What a minibinder needs against a DUF749 protein

The target is a DUF749 domain-containing protein from Methanomassiliicoccales.

Target sequence: MDQAHLVGVYTQEEMPEELEGFVRYQVARDGHQMKAGERIAVLNVTGTSSYVPVFLGDVKDFDDLEHRLSQHGVQADQVSMVSLRRVLQEMGHS

Starting binder: SNNMTKEERRERDKFLYKMHINRMEISLKEIQKRLKAGDYESERLKEIDREFEEWFKAMIKKFKERLAAA

Modelled complex:
Amino acid sequence: MDQAHLVGVYTQEEMPEELEGFVRYQVARDGHQMKAGERIAVLNVTGTSSYVPVFLGDVKDFDDLEHRLSQHGVQADQVSMVSLRRVLQEMGHS
Amino acid sequence: SNNMTKEERRERDKFLYKMHINRMEISLKEIQKRLKAGDYESERLKEIDREFEEWFKAMIKKFKERLAAA
């Protein structure tokens, strides 16, 4: 049963204004260092106002992706198949 | 497909603004609750919440102004 879906993949310049605060807040709390042109996959947990940013510069394979999702209480098998495939494809682009 | 009339598009935009305001208000309330409790693991995390309390307040005000003008 899908519990999360991909909202989009953005750089900082592309980030929709309504998502910017949620992503910047998580960046600050994590102590994450944003790289120039770094892409961020933003997921939404269905039925909540929660956004899960995945910093694609930090995720090298599926195990890393699974770990990042679990830090937000999201199991990879709860992400819609379309969303998961899209994120994995974006991880493969350099 | 996006075959909406101009009026239907306007009503969708108002709904989206209301939804975004609500999501930001939820986050703001959670931040304010933590700040009131003062139960932080570190001063750094508390300072981040103080900063983003102001950030979400400002953004909510901005989106409410846009909603009123829509």

Every structure and binding effect described here is a computed prediction, not a measurement.

Q: The binder's Arg44, in its second helix, hydrogen bonds to the backbone of target Ala28 and Arg29. Does the R44Y variant gain or lose affinity?

A: Neither; predicted affinity is about the same, and the starting design remains the baseline. Tyr44 keeps only the bond to Ala28, while binder Asp49 comes to rest against target Tyr25. The bond to Arg29 seems dispensable.

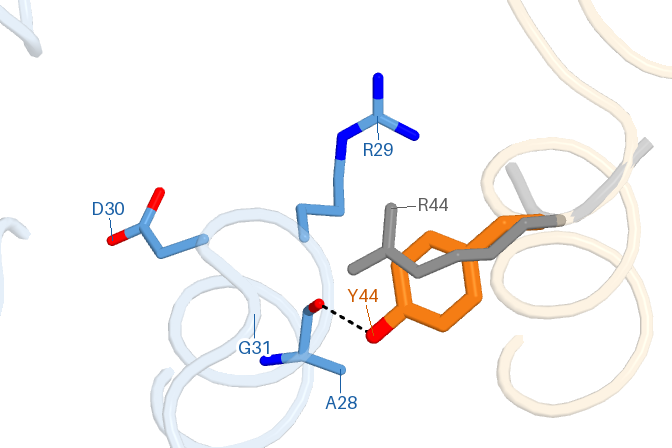
R44Y beside target Ala28 and Arg29, with the old side chain in gray, the new one in orange and target residues in blue. Dashes in these pictures mark polar contacts in a single prediction; the description keeps to bonds found in a majority of the models.

Q: Met24, in the binder's first helix, lies against target Phe22. What is the expected outcome of M24S?

A: Likely comparable to the baseline, which stands. The small serine only grazes Phe22. Binder Arg23 shifts to touch that ring, and a few contacts elsewhere lapse, so it may partly cover for the missing methionine.

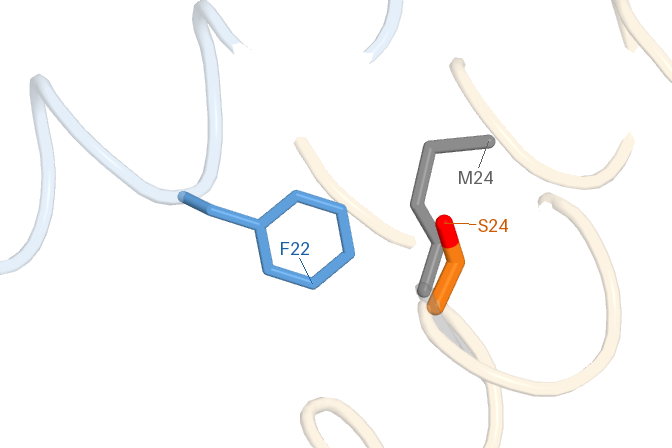
M24S with target Phe22.

Q: Back at binder Arg44, with its bonds to the backbone of target Ala28 and Arg29, what does R44K do to the interaction?

A: Nothing notable; the modelled interaction holds, and Arg44 stays. Lysine keeps the charge but makes no lasting contact with the target. Together with the tyrosine result, this suggests that these backbone bonds contribute little.

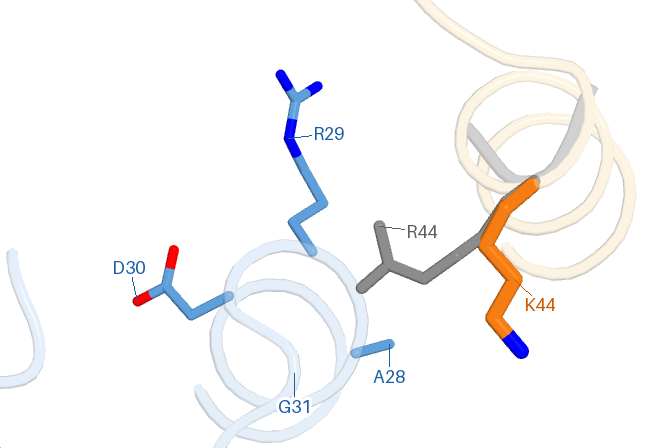
R44K near target Ala28 and Arg29.

Q: Ile31, in the binder's first helix, rests against target Tyr25. Does I31Y gain or lose affinity?

A: It gains predicted affinity and becomes the baseline. Tyr31 meets the same target tyrosine, and binder Phe52 now reaches target Gly21, although binder Asp49 loses its salt bridge to target Arg29. A broad aromatic ring probably covers Tyr25 better than a short, branched side chain does.

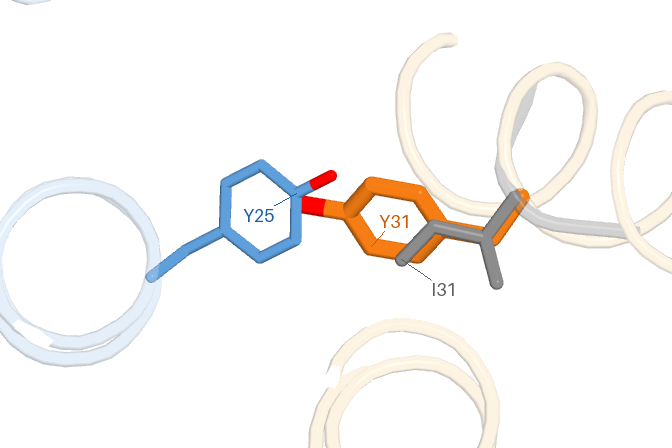
I31Y with target Tyr25.

Q: Phe52, in the binder's second helix, touches target Gly21, Arg24 and Tyr25. What is the expected outcome of F52V?

A: Likely severely impaired, so Phe52 stays. The prediction no longer settles on a reliable binding position, leaving no new contacts to read. Valine is also hydrophobic, but is probably too short to fill the space the ring occupies against the target helix.

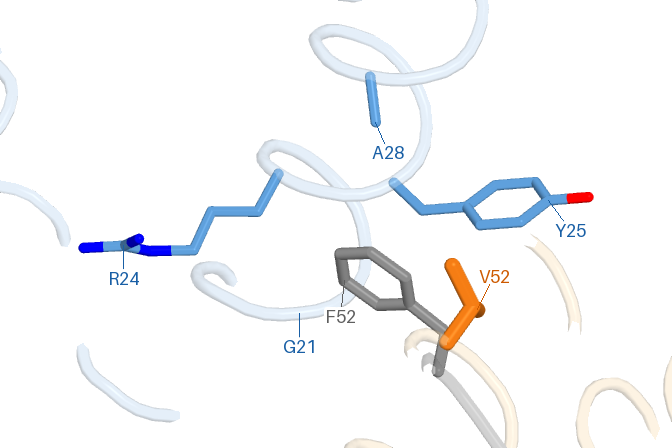
F52V laid onto the baseline's pose, with target Gly21, Arg24 and Tyr25.

Q: Binder Met24 now touches both Glu18 and Phe22 of the target. What does M24F do to the interaction?

A: The predicted interaction holds, and the baseline is unchanged. Phe24 touches the same two residues. With serine and phenylalanine both tolerated, side chain size appears to matter little here.

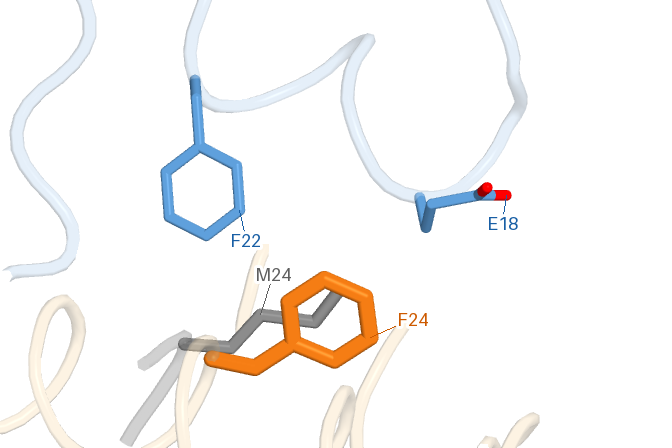
M24F with target Glu18 and Phe22.

Q: Arg34, in the binder's first helix, hydrogen bonds to target Tyr25 and started out near the like-charged target Arg29. Does R34Q gain or lose affinity?

A: It loses predicted affinity and is dropped. Gln34 has no persistent contact with the target, probably because it is too short to reach Tyr25. That hydrogen bond seems worth more than any relief from charge repulsion.

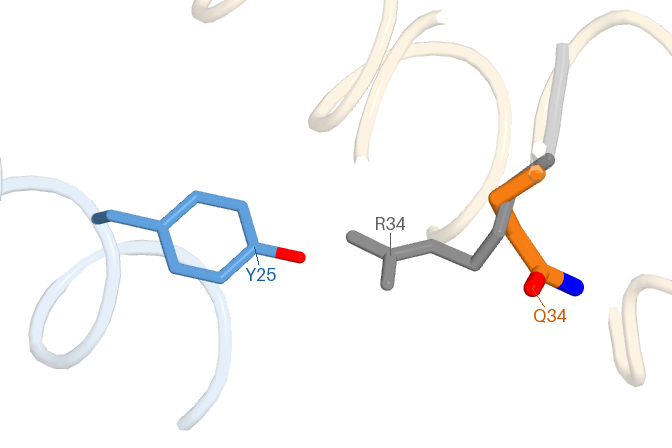
R34Q with target Tyr25.

Q: Met59, in the binder's second helix, lies against target Glu17. What is the expected outcome of M59Y?

A: Likely impaired, so Met59 stays. Tyr59 keeps the contact and adds a hydrogen bond to the Glu17 backbone, but binder Phe52 loses target Gly21 and binder Phe63 loses target Glu18. The rigid ring may disturb its neighbours where flexible methionine fits among them, costing more than the new bond returns.

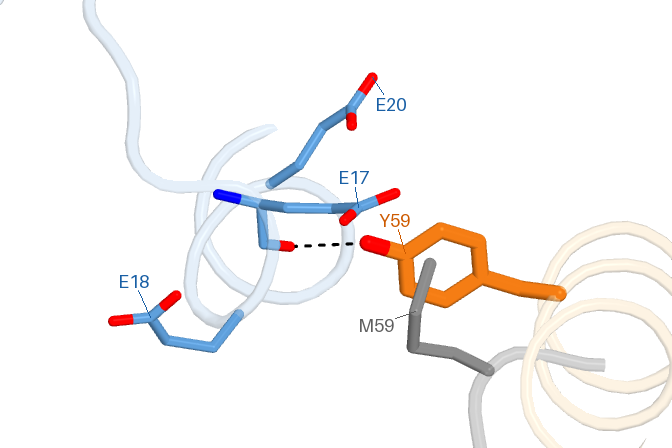
M59Y with target Glu17, Glu18 and Glu20.

Q: Arg66, near the end of the binder's second helix, forms a salt bridge with target Glu17. What does R66M do to the interaction?

A: It greatly loosens the predicted interaction and is discarded. No dependable arrangement of the complex emerges. Methionine offers length without charge, so the salt bridge is probably an important anchor, even with binder Lys62 also paired to Glu17 in the baseline.

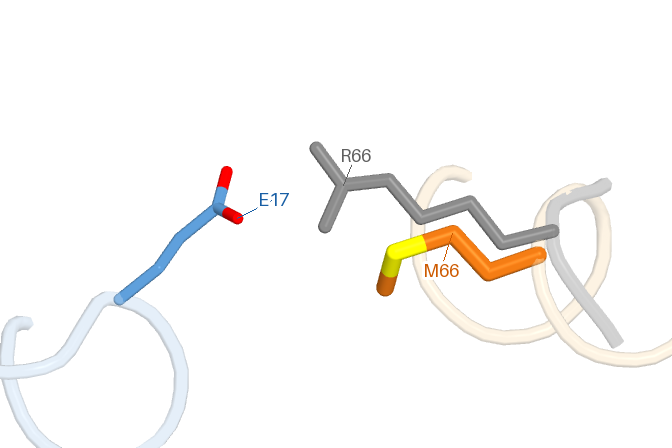
R66M laid onto the baseline's pose, with target Glu17.

Q: Arg23, in the binder's first helix, hydrogen bonds to target Asn44, Tyr51 and the Thr48 backbone, and touches target Ser49. Does R23H gain or lose affinity?

A: It gains predicted affinity, and I31Y+R23H becomes the baseline. His23 keeps the bond to Asn44 and lies against target Ser49, Ser50 and Tyr51. Binder His20 takes over the hydrogen bond to Tyr51, while binder Phe52 loses touch with target Gly21. A compact polar ring may sit more snugly on these target strands than a long, flexible arginine, despite making fewer hydrogen bonds itself.

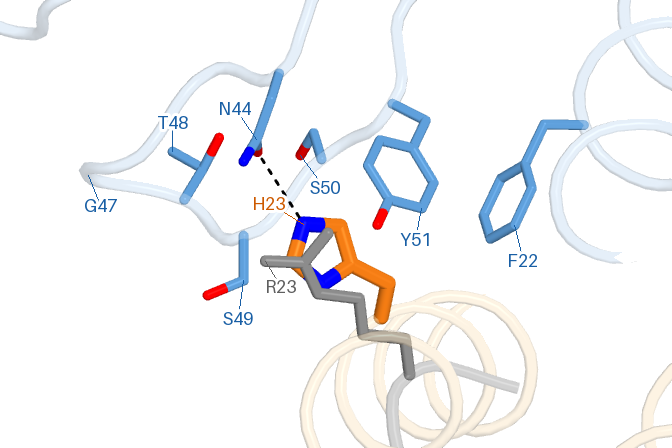
R23H with target Asn44, Thr48, Ser49, Ser50 and Tyr51.

Q: Binder Phe52 still rests against target Arg24 and Tyr25. What is the expected outcome of F52Y?

A: Likely impaired, and the baseline stands. Tyr52 touches the same residues, but the binder's histidines rearrange: His23 leaves target Asn44 and Ser50 to bond with Tyr51 and the Thr48 backbone, and His20 loses its bond to Tyr51. The added hydroxyl may be hard to accommodate in a tight, nonpolar spot. Given the valine result, this position seems to need a ring without a polar tip.

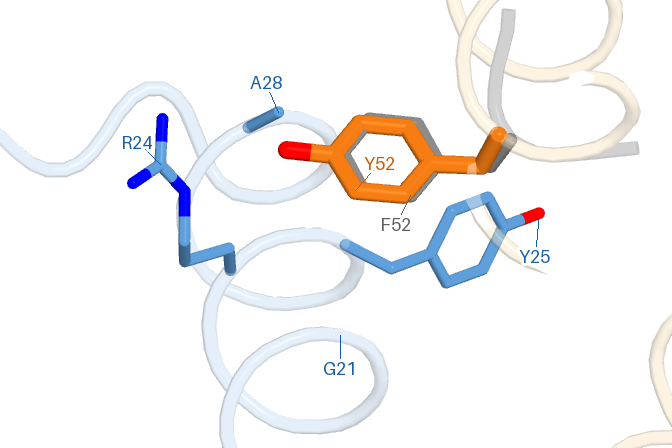
F52Y with target Gly21, Arg24 and Tyr25.

Q: Phe56, in the binder's second helix, covers target Gly21 and Phe22. What does F56W do to the interaction?

A: It loosens the modelled interaction a great deal, so Phe56 stays. Trp56 touches the same pair, and binder Ile26 reaches target Ser49, but the histidines again lose their baseline hydrogen bonds, with His23 turning to target Tyr51. Glycine's lack of a side chain lets a ring come close to the target helix, and the larger tryptophan probably overfills that space.

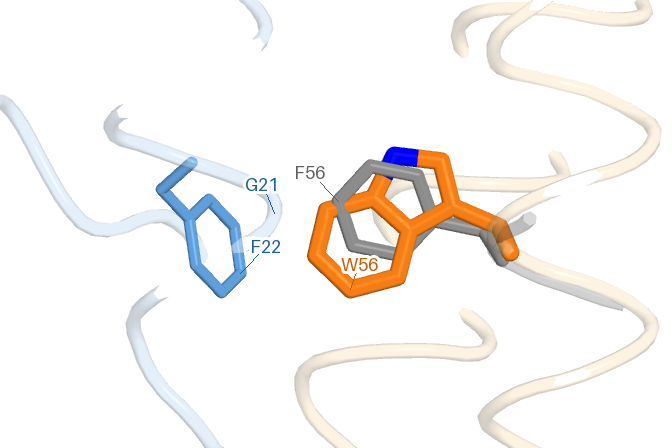
F56W with target Gly21 and Phe22.

Q: Asn22, in the binder's first helix, only brushes target Ser49. Does N22H gain or lose affinity?

A: It loses a great deal of predicted affinity and is dropped. His22 makes no lasting target contact. Next door, binder His23 trades target Asn44 and Ser50 for Thr48 and a bond to Tyr51, binder His20 loses its own bond to Tyr51, and binder Ile26 touches Ser49. Disruption of this patch may contribute, though it does not clearly explain so large a loss.

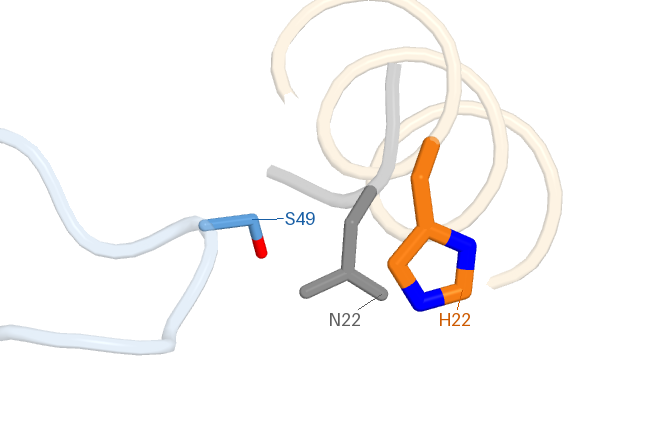
N22H with target Ser49.

Q: Phe15, in the binder's first helix, has no steady contact with the target. What is the expected outcome of F15V?

A: Likely impaired, so Phe15 stays. Val15 does not engage the target either, and the contacts offer no explanation. Valine is a poor helix former, so an effect on the binder's own structure is possible.

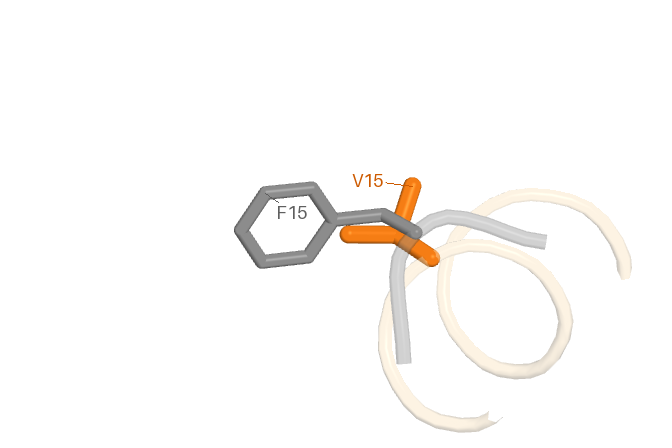
F15V, with no target residue close enough to be drawn.

Q: The neighbouring binder residue, Lys14, also sits clear of the target. What does K14R do to the interaction?

A: Nothing notable is predicted, and the baseline stands. Arg14 keeps the positive charge and remains out of contact, so the target probably sees much the same surface.

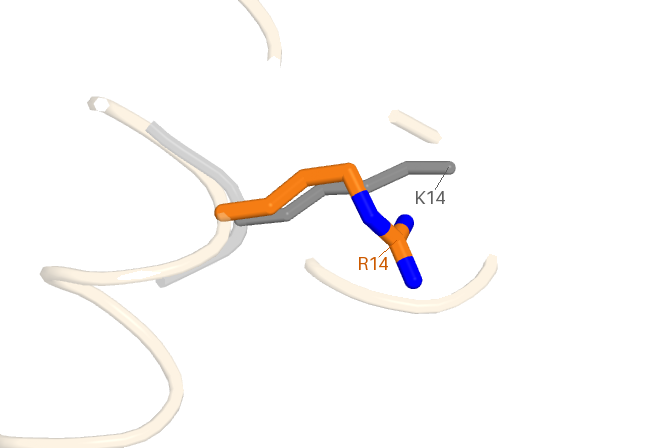
K14R, with no target residue close enough to be drawn.

Q: Ile48, in the binder's second helix, nestles against target Tyr25, Ala28 and Arg29. Does I48M gain or lose affinity?

A: It loses predicted affinity by a wide margin, so Ile48 stays. Met48 touches all the same residues, while the binder's histidines rearrange as they do in F52Y. Isoleucine's compact, branched shape may seat the helix in a way that a longer, floppier chain cannot. Keeping the same neighbours does not guarantee the same fit.

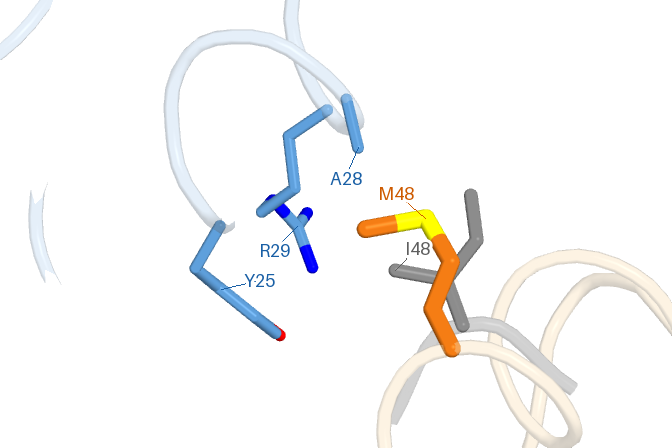
I48M with target Tyr25, Ala28 and Arg29.

Q: Ala58, in the binder's second helix, makes no regular contact with the target. What is the expected outcome of A58G?

A: Likely comparable to the baseline, which is kept. Gly58 is also out of contact. Glycine tends to destabilize helices, but no such cost shows in the predicted binding.

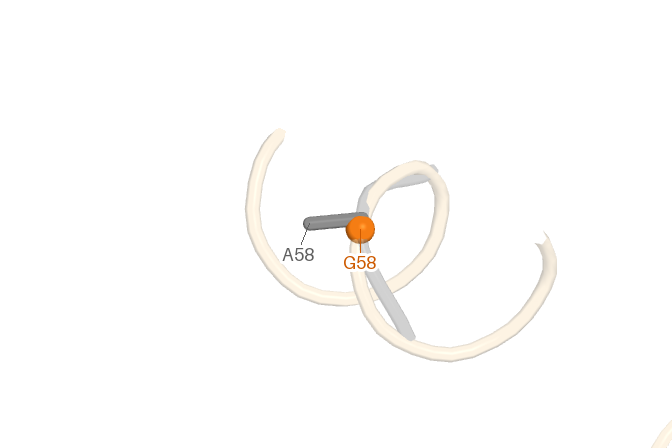
A58G, with no target residue close enough to be drawn.

Q: Trp55, in the binder's second helix, spans target Glu20, Gly21 and Arg24. What does W55R do to the interaction?

A: It sharply loosens the predicted interaction and is discarded. The binder no longer finds a convincing position on the target. Arginine could in principle pair with Glu20, but it gives up the broad, flat ring and brings positive charge near Arg24, either of which could account for the loss.

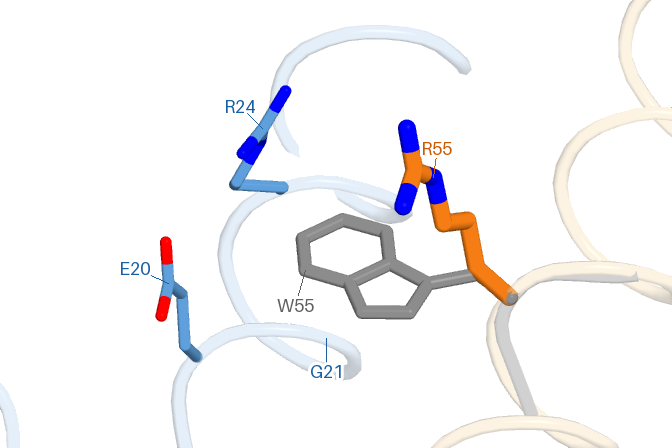
W55R laid onto the baseline's pose, with target Glu20, Gly21 and Arg24.

The best design overall is I31Y+R23H, predicted to bind far better than the starting design and with a confidently modelled interface.

Final binder: SNNMTKEERRERDKFLYKMHINHMEISLKEYQKRLKAGDYESERLKEIDREFEEWFKAMIKKFKERLAAA

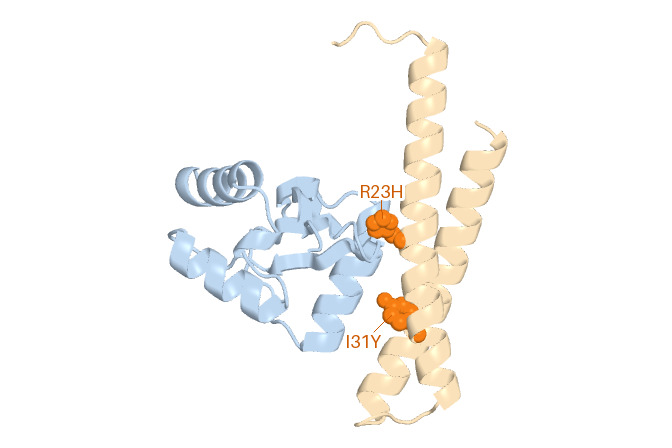
The whole final complex, with the target in pale blue, the binder in pale orange and the substituted side chains as orange spheres.

The predictions favor a closely fitted hydrophobic face against the target helix running from Glu17 to Arg29. On the binder, that means branched Ile48, phenylalanines at 52 and 56, broad Trp55 and flexible Met59. Every replacement tried at these positions lowers predicted affinity, even those that preserve the residue's own contacts, so avoid shrinking, enlarging or adding polarity to this core.

Around it, the predictions favor aromatic Tyr31 and long, hydrogen-bonding Arg34 against target Tyr25, and a positive charge at binder position 66 for target Glu17. Binder Lys62 and Phe63 also meet Glu17 but are untested. On the target strands, compact His23 is preferred, bonding to target Asn44 while binder His20 bonds to target Tyr51. Binder Asn22 and Phe15 are best left alone despite having little or no target contact, whereas binder positions 14, 24, 44 and 58 accept the substitutions tried with little predicted effect.